# Mutating a nanobody against a Paenibacillus DUF4279 domain-containing protein

Target: MEKTSIIARFKIYADDFSIDDVSNVLQKDPSDFTIKGQQGKFTVAKETSWNIYTPMSESLDVNQQLGELLSILRPKKVQLLELKDKYQLNYLFSIIIKIKNNQTPAIYFEHDIIEFAHDIKAEFDIDLYVS

Starting nanobody, numbered sequentially rather than by an antibody scheme: QVQLQESGGGLVQAGGSLRLSCAASGRTSSLLSMGWFRQAPGKEREFVATIIFLDDSTYYTDSVKGRFTISRDNAKNTVYLQMNSLKPDDTAVYYCAAGFALPPDVDFPSQYAYWGQGTQVTVSS

Every structure and outcome here is computed, and none is measured in a laboratory.

## S29M and F100I

Q: How does the S29M, F100I variant compare with the starting design?

A: It probably underperforms it, and cannot be placed confidently on the target. Originally, S29 in CDR1 only grazes target P55 and M56, while F100 in CDR3 rests against target S31 and Y53. Isoleucine may be a poor substitute for that flat ring, though methionine could also be responsible.

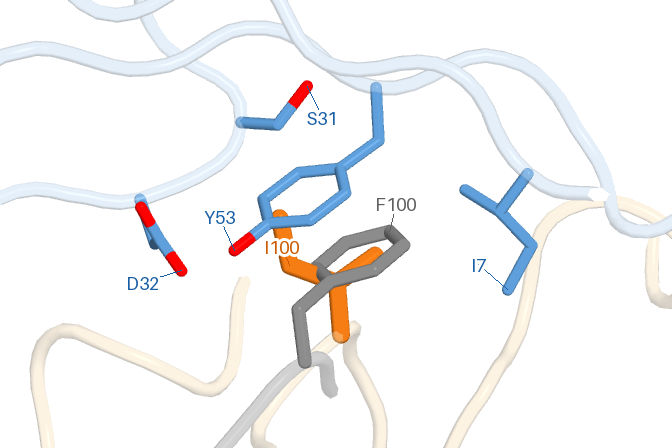
F100I near target S31 and Y53, with the old side chain gray, the new one orange and target residues blue. Only one of the repeated predictions is pictured each time, with dashes for its possible hydrogen bonds; only those that persist from model to model count as bonds in the text.

## S30R and L32A

Q: A colleague asks what S30R with L32A does to binding. What is your opinion?

A: Predicted binding is poorer, with no reliable docking arrangement. These CDR1 mutations put a long, charged arginine where serine meets target P55, and shorten the leucine lying against target I7 and Y53. Crowding or lost hydrophobic contact could explain it.

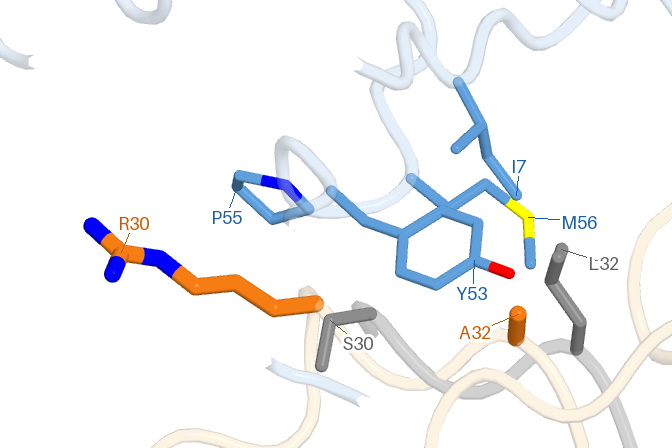
S30R and L32A with target I7, Y53 and P55.

## F53N and L54V

Q: How do F53N and L54V affect recognition of the target?

A: Predicted recognition suffers, and the binder's position becomes uncertain. In the starting CDR2, the F53 backbone hydrogen-bonds to target K98, and L54 contacts target I96 and Y129. Asparagine could keep a backbone bond but might reshape the loop, while valine may be too short.

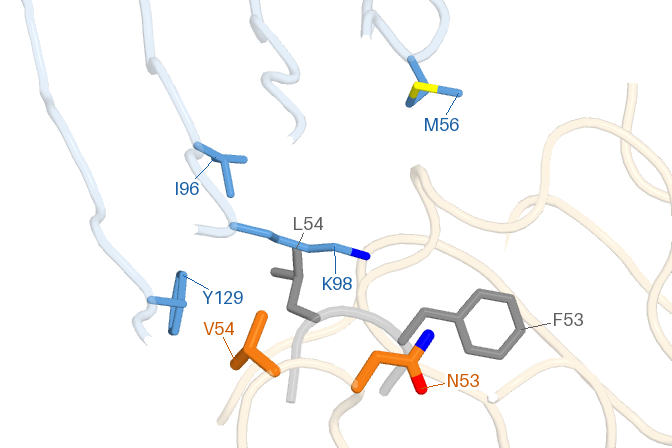
F53N and L54V with target I96, K98 and Y129.

## S30H, L54G, F100Y and L102F

Q: Is the S30H, L54G, F100Y, L102F variant predicted to strengthen or weaken binding?

A: It is predicted to weaken it, and yields no trustworthy complex. Glycine removes the side chain covering target I96 and Y129, while larger residues must fit beside target P55, Y53 and I96. No single mutation can be blamed.

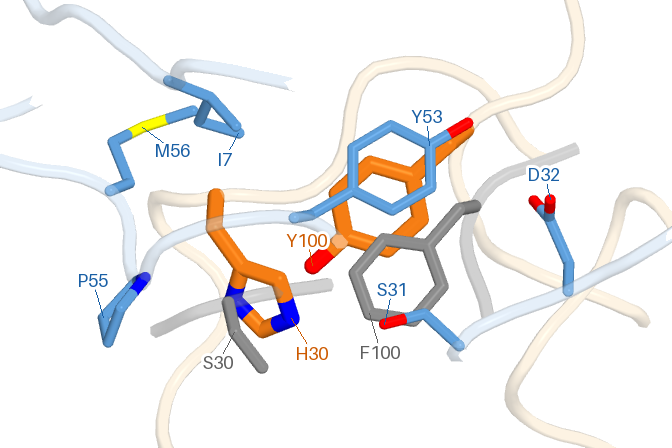
S30H and F100Y with target S31, Y53 and P55.

## A113K

Q: Does A113K favour or disfavour binding?

A: It strongly favours predicted binding and becomes the working design. In CDR3, alanine skims target S31, and lysine merely skims target P30 and S31. Elsewhere, binder D55 settles against target Y129. These modest changes do not explain so large a gain.

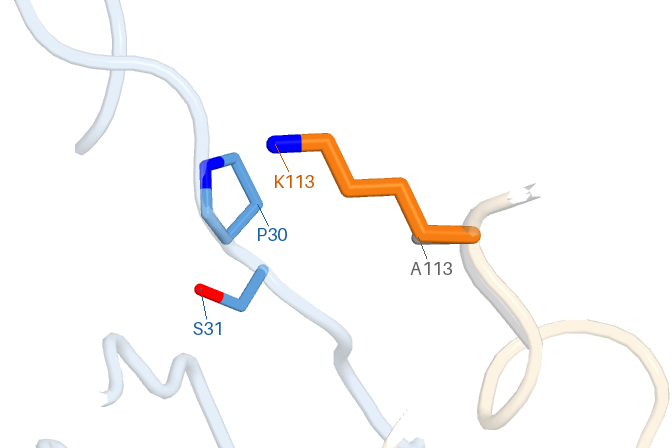
A113K beside target P30 and S31.

## S29N and D105Y

Q: How does S29N with D105Y compare with the working design?

A: It is predicted to outperform it by far, and both mutations are carried forward. In CDR3, D105 hardly reaches target T34 and T43, whereas Y105 lies against both, contacts target A45 and hydrogen-bonds to the target K46 backbone. Binder S30 also settles on target P55, while position 29 still just brushes target M56. Tyrosine's broad ring and polar tip offer a plausible explanation, though it is not tested alone.

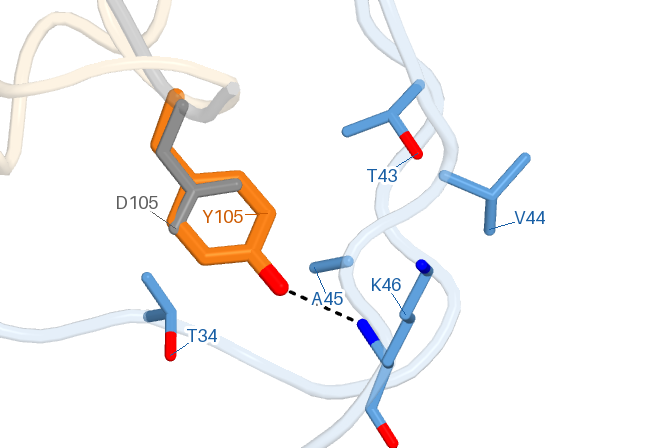
D105Y with target T34, T43, A45 and K46.

## L32F, Y59R, L102I and K113R

Q: What would you tell a colleague to expect from L32F, Y59R, L102I and K113R together?

A: Expect poorer binding, so the working design stays. F32 retains contact with target I7 and Y53, and R59 in CDR2 meets target F42 more fully than tyrosine does. I102 and R113 remain peripheral, like their predecessors. The contacts reveal no clear cause.

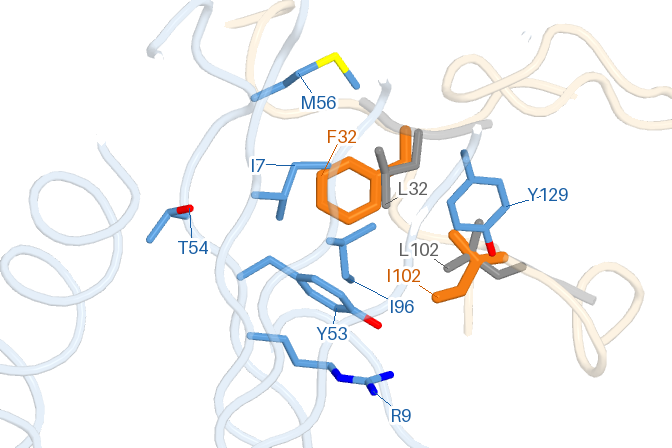
L32F and L102I with target I7, R9, Y53 and I96.

## L32I and F108Y

Q: What do L32I and F108Y do to recognition?

A: Predicted recognition looks essentially the same, and the variant is not kept. I32 holds target I7 but trades target Y53 for M56, and binder S30 leaves target P55. In CDR3, F108 nestles against target Q38, Q39, G40 and A45. Y108 keeps most of that packing and adds hydrogen bonds to the backbone of target Q38, G40, T43 and A45. Extra bonds need not mean a net gain, perhaps because polar groups must shed water to form them.

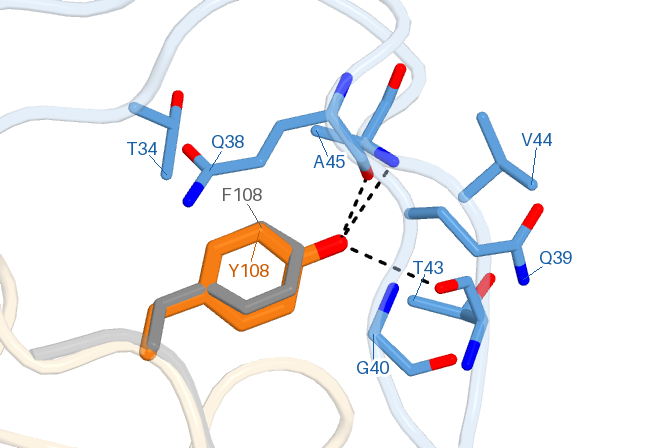
F108Y with target Q38, G40, T43 and A45.

## F53W and S110N

Q: Are F53W and S110N predicted to strengthen or weaken binding?

A: They are predicted to weaken it. W53 preserves the backbone bond to target K98. In CDR3, N110 still contacts target F33 and gains a hydrogen bond to target Q38, but loses serine's backbone-to-backbone bond with target F33. Binder Y105 also loses its bond to target K46, and binder S30 leaves target P55, suggesting that the loops shift.

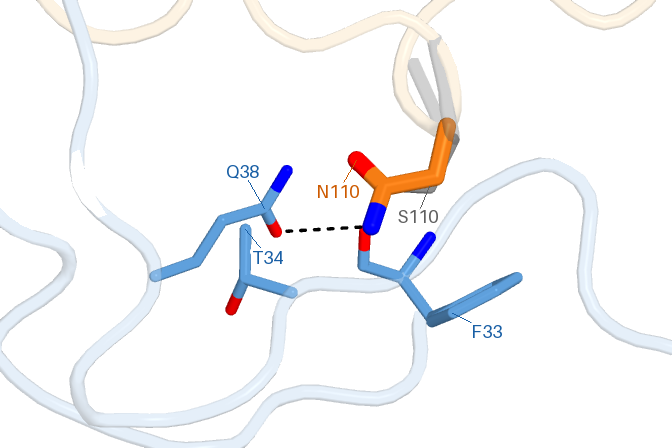
S110N with target F33 and Q38.

## L32I

Q: Does L32I alone favour or disfavour binding?

A: It is predicted to do neither, and the working design stands. Isoleucine again keeps target I7 and exchanges target Y53 for M56, so this hydrophobic patch seems to accept either isomer. By inference, F108Y also has little net effect in the earlier pairing.

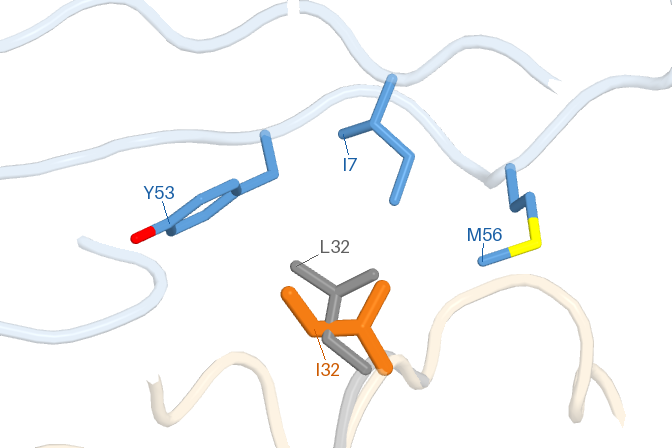
L32I with target I7, Y53 and M56.

## N29S and S110N

Q: How does N29S with S110N measure up to the working design?

A: It probably underperforms it. S29 gains a backbone-to-backbone bond with target M56, but N110 again gives up the one with target F33 while bonding to target Q38. Both S110N variants fall behind, suggesting that serine better suits this strand, although neither isolates the mutation.

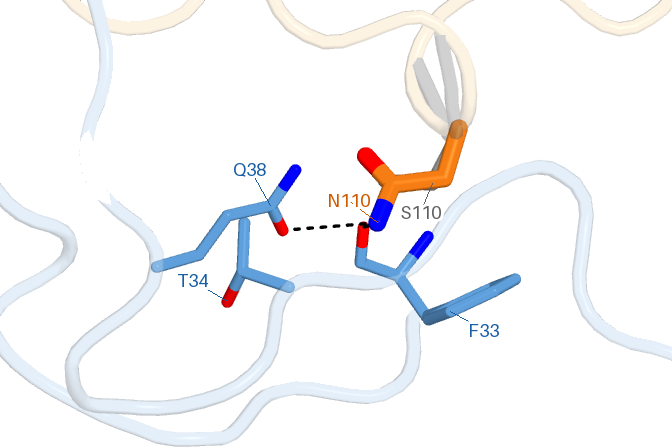
S110N beside target F33, T34 and Q38.

## N29I and F108N

Q: A colleague wants your opinion on N29I with F108N. How does it fare?

A: Predicted binding is far poorer, with no dependable placement. N29 has only glancing contact with target M56, whereas F108 fills the space among target Q38, Q39, G40 and A45. Losing that ring is the likelier cause, but isoleucine may contribute.

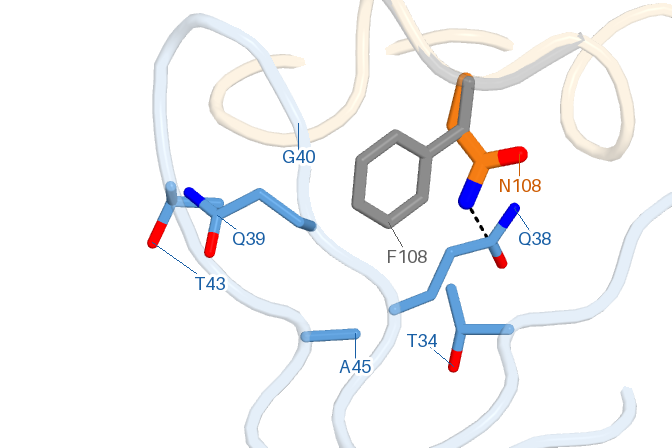
F108N with target Q38, Q39, G40 and A45.

## L31V, L32I, F108Y and P109E

Q: How do L31V, L32I, F108Y and P109E together affect recognition?

A: Predicted recognition improves, making this the working design. I32 and Y108 repeat their earlier contacts. V31, like leucine, only grazes target M56, and neither proline nor glutamate at 109 steadily touches the target. Binder S30, L54 and F100 lose contact with target P55, I96 and S31, respectively. Since L32I with F108Y is neutral, the gain presumably involves V31 or E109, alone or in combination with the rest. The contacts do not show how.

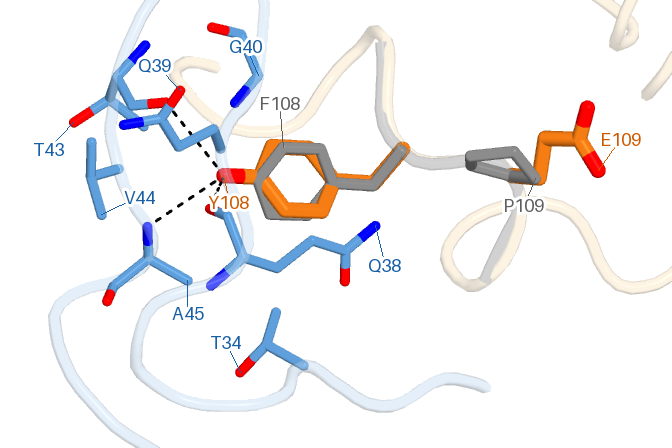
F108Y and P109E with target Q38, G40, T43 and A45.

## Y108D

Q: Is Y108D predicted to strengthen or weaken binding?

A: It is predicted to weaken it greatly, leaving no convincing bound arrangement. Tyrosine packs into the target's Q38 to A45 loop and bonds to its backbone. Short, charged aspartate probably cannot fill that space and is costly to bury. With phenylalanine tolerated and the asparagine variant faring badly, the ring seems to matter more than the hydroxyl.

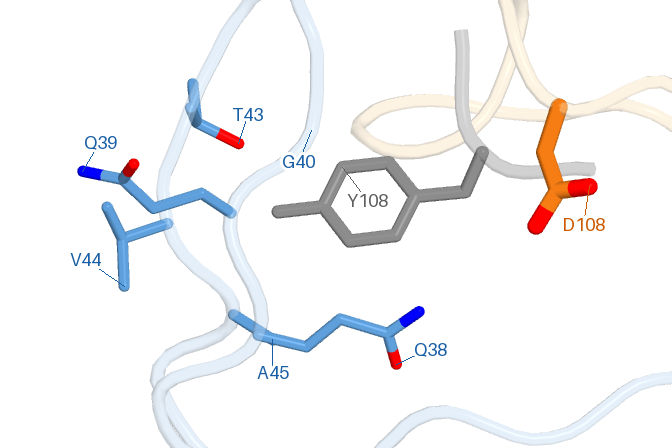
Y108D with target Q38, G40, T43 and A45.

## S110T and Q111D

Q: Do S110T and Q111D favour or disfavour binding?

A: They strongly disfavour predicted binding. T110 keeps serine's current contacts with target F33. Q111 rests against target D32 and bonds to the target F33 backbone, while D111 loses both interactions and brings a negative charge close to target D32. Other contacts shift both ways, with binder L54 regaining target I96 and binder Y105 leaving target T34. Repulsion is a plausible cause, although threonine is not tested separately.

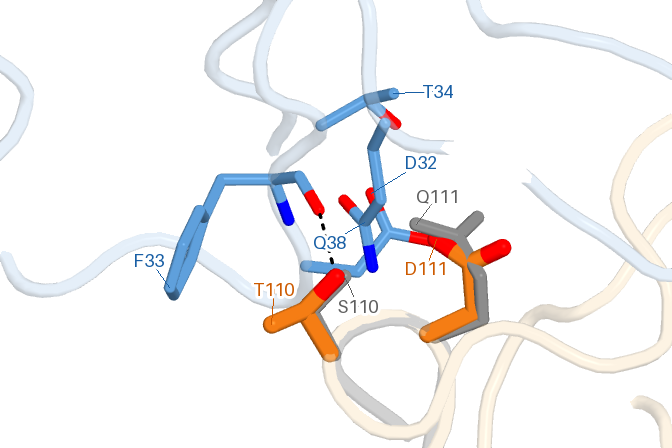
S110T and Q111D with target D32 and F33.

## What this target wants from a binder

The best design carries S29N, L31V, L32I, D105Y, F108Y, P109E and A113K, and is predicted to bind far better than the start.

Final sequence: QVQLQESGGGLVQAGGSLRLSCAASGRTNSVISMGWFRQAPGKEREFVATIIFLDDSTYYTDSVKGRFTISRDNAKNTVYLQMNSLKPDDTAVYYCAAGFALPPYVDYESQYKYWGQGTQVTVSS

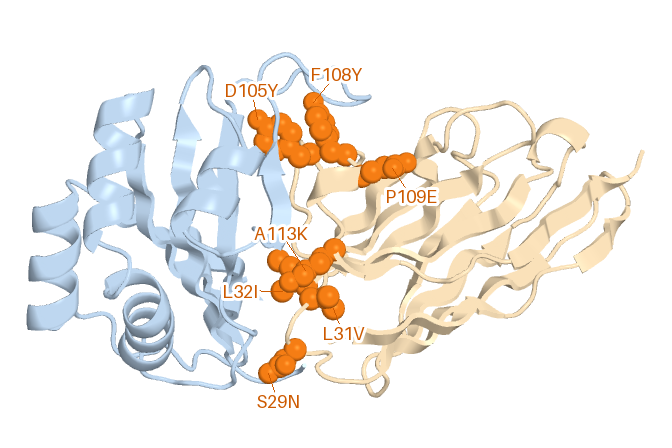
The final complex, with the target pale blue, the binder pale orange and side chains that differ from the start as orange spheres.

CDR3 carries most of the modelled interface. The predictions favour an aromatic ring at binder 108 within the target's Q38 to A45 loop, and tyrosine at 105 against target T34, T43 and A45. Binder P104, V106 and D107, never mutated here, cover target G40 to T43. Along target D32 and F33, the predictions favour small S110 and neutral Q111. They also favour lysine at 113, for reasons the contacts leave open.

Elsewhere, the favoured designs keep hydrophobic side chains on hydrophobic target patches: binder F100 on target I7 and Y53, leucine or isoleucine at 32 on target I7, and binder L54 on target Y129. Binder N29 and F53 use their backbones to bond to target M56 and K98.

The predictions argue against small polar residues at binder 108 and, less certainly, against asparagine at 110, negative charge beside target D32, and smaller side chains at binder 32, 54 or 100.